Variants of a minibinder against an Asp23/Gls24 family protein

The target was an Asp23/Gls24 family envelope stress response protein, or one domain of it.

Target sequence: MSENGSLGAVRVANEVIASIAALAACEVEGVEEMDEAAARHFGDWVRRQAAHRGVRVHIEGDRSIHLEVFITVDSEAKLADVAASVQSNVVEATERMLGLEVGEVNVFVSSVAFAS

Starting minibinder, 87 residues: SLLENMVIRFKLPRGASRRLRRRVAERVSDIVWSIERRLEGHRPLYNINMRRRGGRIYHRTTIFAGGEVVTIEVEMDEPTEEDEEED

This is the structural model for those sequences.
């Protein structure tokens, strides 16, 4: 069975984890929005876990949570800083709210918002 | 145009000084900035990965654009509150 992290007696749905991570990512200055379209495209060939709100959750072997986060960043924001803040805030929010360890955060920025 | 997979690695030893960590961070920032300027005519995909294991933190930035792949990897001790307070 691949639908849960056997982290104690309580199972946490991946959609809940993804929602917490998405909210945390959007709190970061410079993040325009979650990129749900990009999340779907990267899963077109092999879709073990469906993305939810632009976040894909994967639990690696021994209970390490791995997050794939797809975002659009403001064209005037410094990408490295935004990405670092997203990673930090997502880890903090996920571990605090769920008590689960996050071992990896993988941020994808496939587009940059432009003023038109 | 040369299609190439370029990887730049910074592996800092345990206990690396604050000065060394800062210099590496500055070098990485400069590299990313230089690559971003080169890519202004393309639509890049950025993949920024952070992984934690055994008190170490592993950062990997991968930039895909125009048939090129550039990867920057940094391995260092996880930051502590003391590291942020040192001048």
């Amino acid at each position: 069975m691949s639908e849960n992290g056997s982290l104690g007696a309580v199972r946490v749905a991946n959609e809940v984890i993804a929602s917490i991570a998405a909210l945390a990512a959007c709190e970061v200055e410079g993040v325009e929005e979650m990129d749900e379209a990009a999340a779907r495209h990267f899963g077109d060939w092999v879709r073990r876990q469906a993305a939810h709100r632009g976040v894909r959750v994967h639990i690696e072997g021994d209970r390490s949570i791995h997050l794939e986060v797809f975002i659009t960043v403001d064209s005037e924001a410094k990408l490295a800083d935004v990405a670092a803040s997203v990673q930090s805030n997502v880890v903090e929010a996920t571990e605090r709210m769920l008590g689960l360890e996050v071992g990896e955060v993988n941020v994808f920025v496939s587009s940059v918002a432009f003023a038109s | 145009s040369l299609l190439e997979n370029m990887v730049i690695r910074f592996k800092l030893p345990r206990g690396a000084s604050r000065r060394l960590r800062r210099r590496v961070a500055e070098r990485v920032s400069d590299i990313v900035w230089s690559i971003e300027r080169r890519l202004e005519g393309h639509r890049p995909l950025y993949n920024i990965n952070m992984r934690r294991r055994g008190g170490r933190i592993y950062h990997r930035t991968t930039i895909f654009a125009g048939g090129e792949v550039v990867t920057i990897e940094v391995e260092m001790d996880e930051p502590t509150e003391e590291d942020e307070e040192e001048d």

The site centered on an exposed target strand, E104 to S110, beside a helix carrying L79, A83, Q87 and E95. The binder's second strand, L45 to R52, paired with that strand through backbone hydrogen bonds. All structures and outcomes here are a structural model's predictions, plausible but untested by experiment.

1. I48L changed a binder strand residue that lay against target A83 and V109. The variant's predicted affinity held steady, and the starting design was retained. Leucine kept the backbone bonds and traded target V109 for A84, apparently an even exchange of hydrophobic contact.

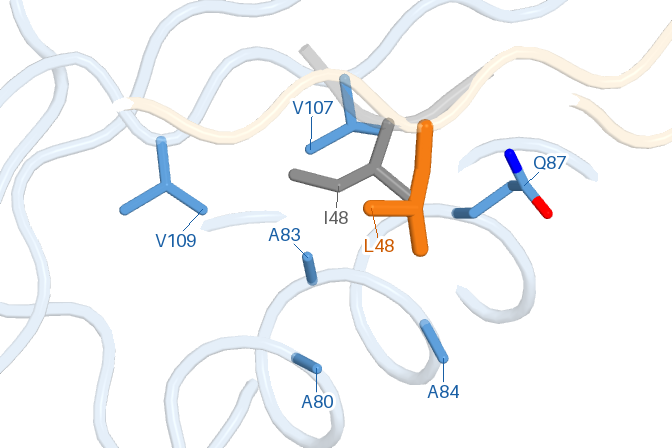
I48L near target A83, A84 and V109, with the old side chain gray, the new one orange and target residues blue. These views use one predicted model apiece and draw its polar contacts as dashes; the text follows the consensus of the predictions, so the two can differ.

2. M50S replaced a strand methionine resting on target Q87 and V105. According to the prediction, it made the binder worse at holding the target. The model could not place this variant reliably, so lost nonpolar packing was only a tentative explanation.

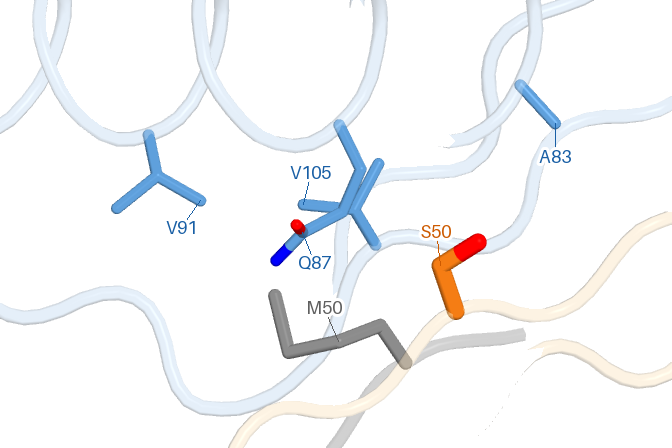
M50S with target A83, Q87, V91 and V105.

3. Y46V/I48F altered two strand residues that touched target V109, the tyrosine also meeting L79 and the isoleucine A83. Benchmarked against the starting design, the variant ranked far higher for predicted binding and became the best design so far. Valine stayed on target L79, while phenylalanine spanned L79, A80, A83 and V109. The binder's first helix also gained contacts with target L79, A80 and D81. Fuller coverage of this largely nonpolar patch probably helped, though the two mutations were not separated.

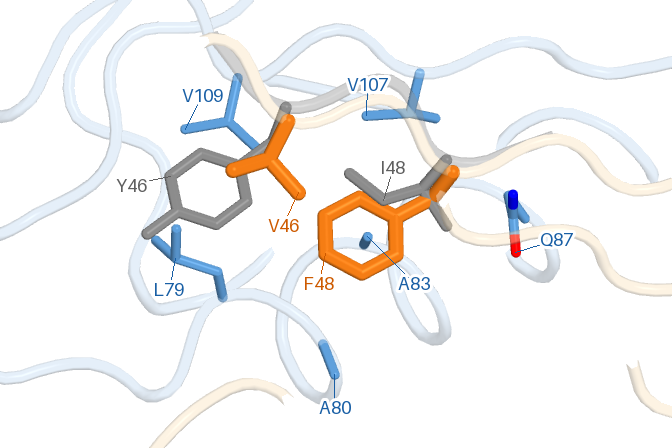
Y46V/I48F with target L79, A80, A83 and V109.

4. M50F put a ring where methionine met target Q87 and V105. Per the model, it probably lowered affinity. Phenylalanine kept the same partners, so the contacts did not explain the loss.

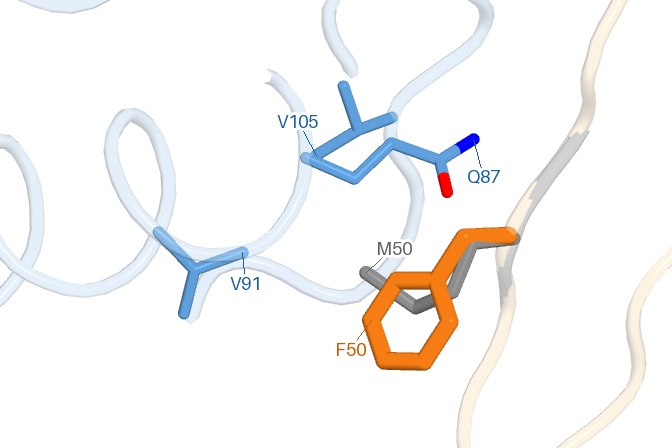
M50F with target Q87, V91 and V105.

5. T62R changed a third-strand residue that had no lasting contact with the target. Introduced into the best design so far, it produced a predicted gain in binding and was carried forward. The new arginine formed a salt bridge with target D44, as did binder R60, suggesting that a long, positive side chain suited this acidic loop residue.

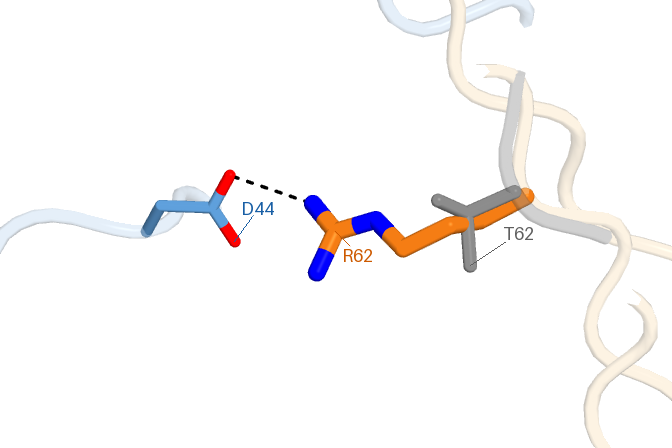
T62R with target D44.

6. N49H/R52I altered two second-strand residues. The asparagine had hydrogen-bonded to target E104 and N106, while the arginine had paired with target E95 and bonded to the V102 backbone. Computed affinity declined sharply. Histidine kept the bond to E104 but not N106, and isoleucine retained only backbone pairing with target G103. The lost polar links were the likely cause, with neither mutation isolated.

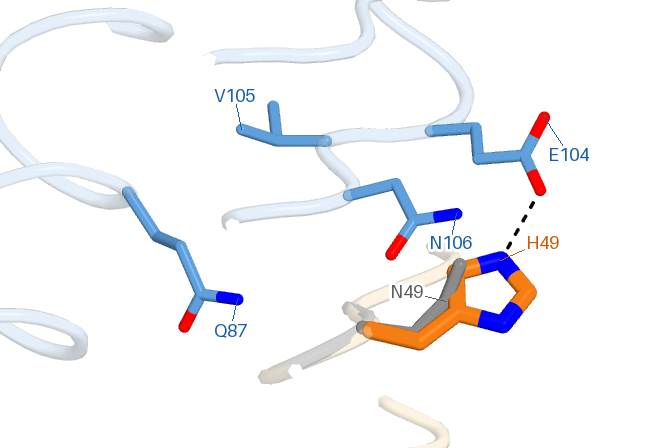
N49H with target E104, V105 and N106.

7. P44Y replaced a binder loop proline that only grazed target V109. The prediction made this binder far better at holding the target, and the mutation was kept. Tyrosine lay against target S111 and formed backbone hydrogen bonds with it, and binder H42 also bonded to S111. Proline lacks an amide hydrogen and restricts the backbone, so replacing it probably let the strand pairing extend.

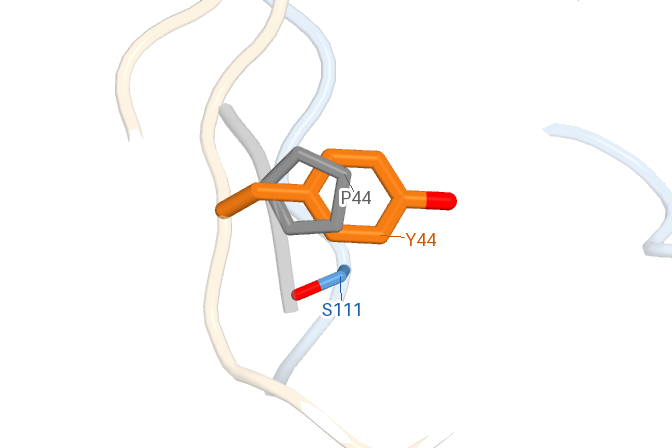
P44Y with target S111.

8. R62Y exchanged the arginine paired with target D44 for tyrosine. Against the best design so far, the variant ranked far lower for modelled binding. Tyrosine found no stable partner, the binder shifted, and its H42 and Y44 lost their bonds to target S111. The salt bridge seemed to help anchor the whole pose.

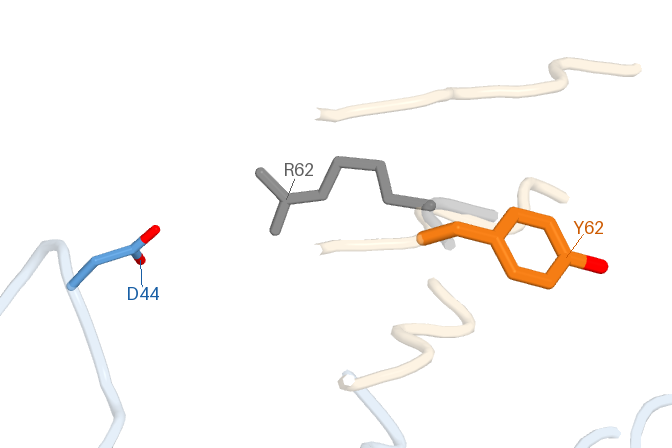
R62Y with target D44.

9. F48Q replaced the ring covering target L79, A80 and A83. In the model, it probably lowered affinity by a wide margin. Glutamine hydrogen-bonded to the A80 backbone but packed only against A83. A polar bond apparently could not replace broad hydrophobic contact here.

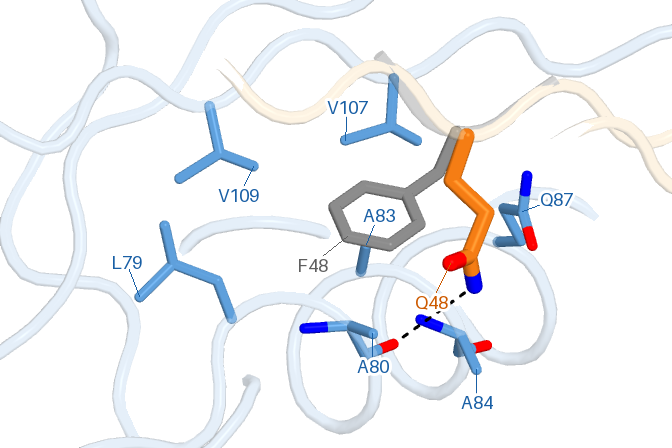
F48Q with target L79, A80, A83 and Q87.

10. N47M changed a strand asparagine that bonded to target N106 and the V107 backbone and touched F108. In the best design so far, it produced no net change in predicted binding and was not kept. Methionine retained only the F108 contact. New contacts from the binder's helix to target L79 and A80 may have offset the lost bonds.

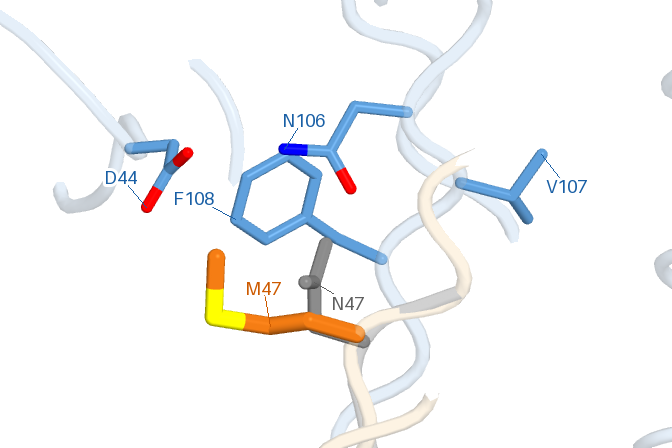
N47M with target N106, V107 and F108.

11. V46L/R52K changed the valine on target L79 and the arginine linked to target E95 and V102. For this variant, predicted affinity declined. Leucine kept valine's contacts, but lysine lost both links, and the binder's loop lost its bonds to target S111. Positive charge alone may not have replaced arginine's reach and hydrogen bonding, although V46L could have contributed.

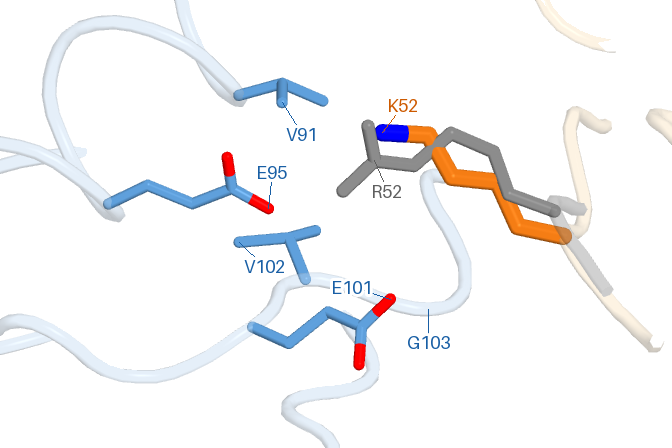
R52K with target E95, V102 and G103.

12. L45T/V46M replaced the strand leucine lying on target F42, F108 and S110, and the valine on target L79. According to the prediction, the binder was no better or worse at holding the target, and the pair was set aside. Threonine kept only S110, while methionine stayed on L79. Added contacts from the binder's helix to target K78, L79 and A80 possibly compensated.

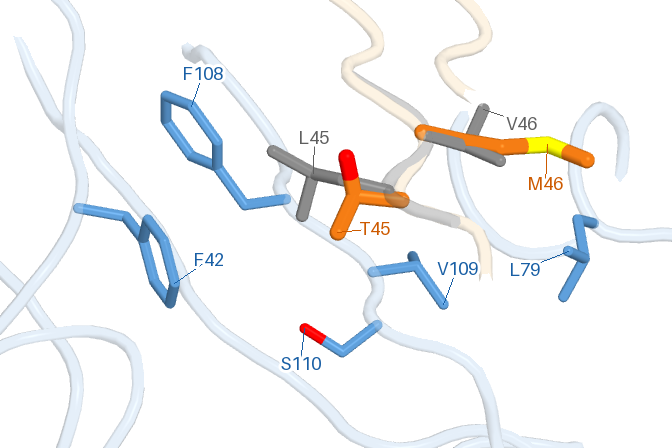
L45T/V46M with target F42, L79, F108 and S110.

13. D30Y/Y44F changed a helix aspartate paired with target K78 and the loop tyrosine on target S111. The variant ranked about level with the best design so far for computed binding and did not replace it. The K78 salt bridge disappeared, while phenylalanine preserved the S111 contacts. Neither that bridge nor the tyrosine hydroxyl appeared essential.

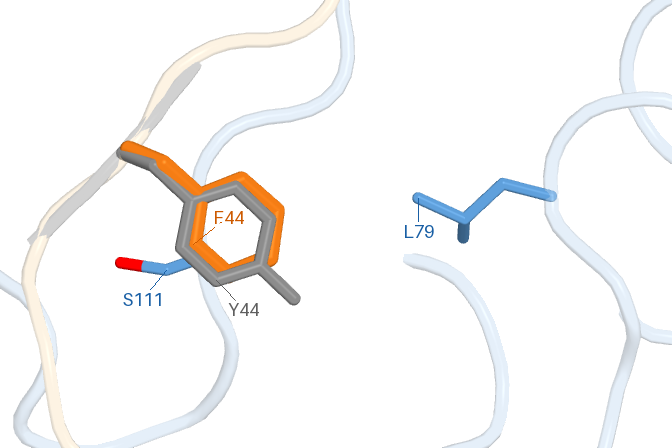
Y44F with target L79 and S111.

14. F48V/N49H altered the ring on target L79, A80 and A83 and the asparagine bonded to target E104 and N106. Per the model, the pair probably lowered affinity greatly. Valine packed only against A83, histidine lost the N106 hydrogen bond, and the binder's helix lost links to target K78 and D81. Valine may have been too small, though N49H also appeared in variant 6 and could share responsibility.

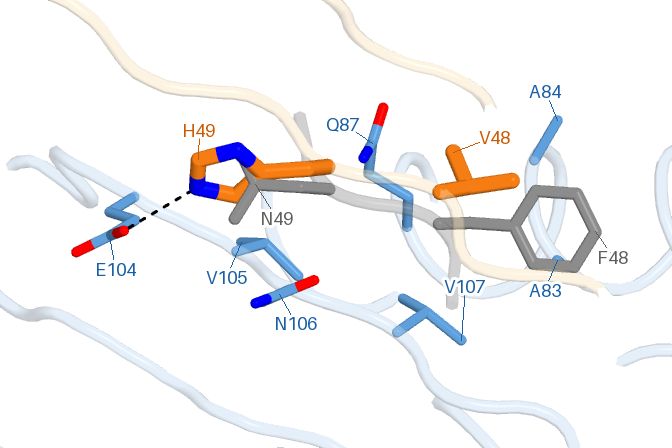
F48V/N49H with target A83, Q87, E104 and N106.

15. H59M replaced a third-strand histidine that just brushed target Q87. Introduced into the best design so far, it left expected binding about the same and was not adopted. Methionine made no persistent target contact, suggesting a peripheral position.

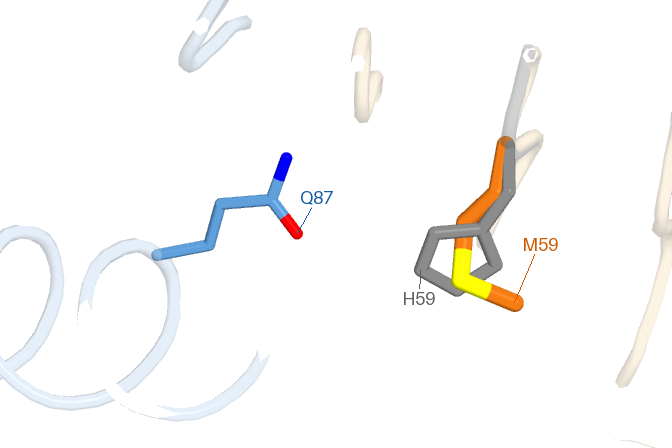
H59M with target Q87.

16. N47F replaced the asparagine contacting target N106, V107 and F108. Modelled affinity held steady, so asparagine stayed. The ring settled against target F42 and F108, and aromatic packing plausibly balanced the lost hydrogen bonds.

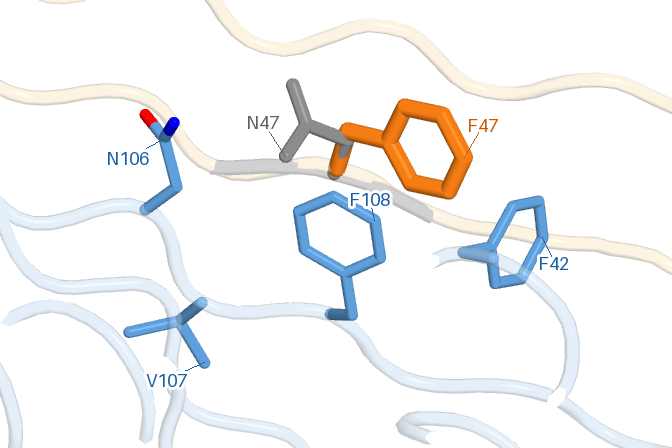
N47F with target F42, N106, V107 and F108.

17. F48H/M50A changed the phenylalanine on target L79, A80 and A83 and the methionine on target Q87 and V105. The binder was predicted to be far worse at holding the target. Histidine lay on target A83, A84 and Q87, leaving L79 and A80, and alanine no longer packed against V105. Backbone pairing survived at both positions, pointing to lost side-chain packing at either or both.

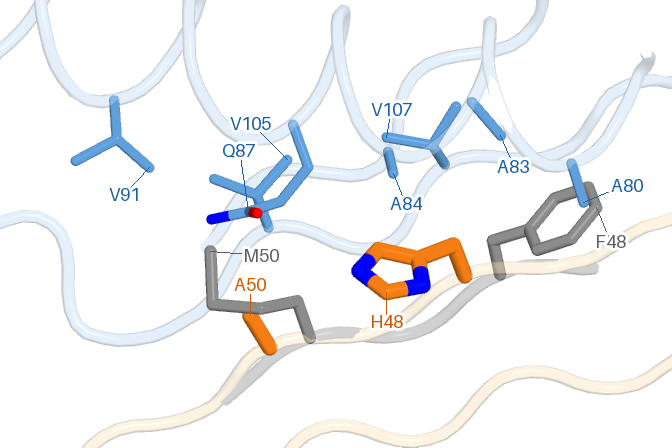
F48H/M50A with target A80, A83, A84, Q87 and V105.

The best design overall was variant 7, which carried P44Y/Y46V/I48F/T62R and ranked far above the start for predicted binding.

Final sequence: SLLENMVIRFKLPRGASRRLRRRVAERVSDIVWSIERRLEGHRYLVNFNMRRRGGRIYHRTRIFAGGEVVTIEVEMDEPTEEDEEED

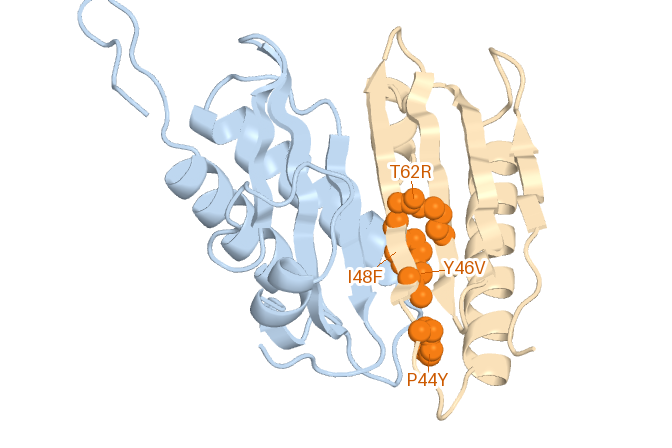
The final complex, with the target pale blue, the binder pale orange and side chains that differ from the start as orange spheres.

The predictions favored a binder strand paired along target G103 to S111 and supported by well-matched side chains. On the binder, they preferred phenylalanine at 48 to cover target L79, A80 and A83, and methionine at 50 against target Q87 and V105. Position 44 suited tyrosine or phenylalanine, with a backbone able to bond to target S111. Arginine was favored at 62, joining binder R60 at target D44. Arginine at 52, facing target E95, and asparagine at 49, facing target E104 and N106, also looked preferable, although both were changed only in double mutations.

Binder positions 30, 45, 46, 47 and 59 tolerated some substitution. The predictions argued against proline at 44, polar or small residues at 48, small or aromatic residues at 50, and giving up the salt bridges at 52 and 62.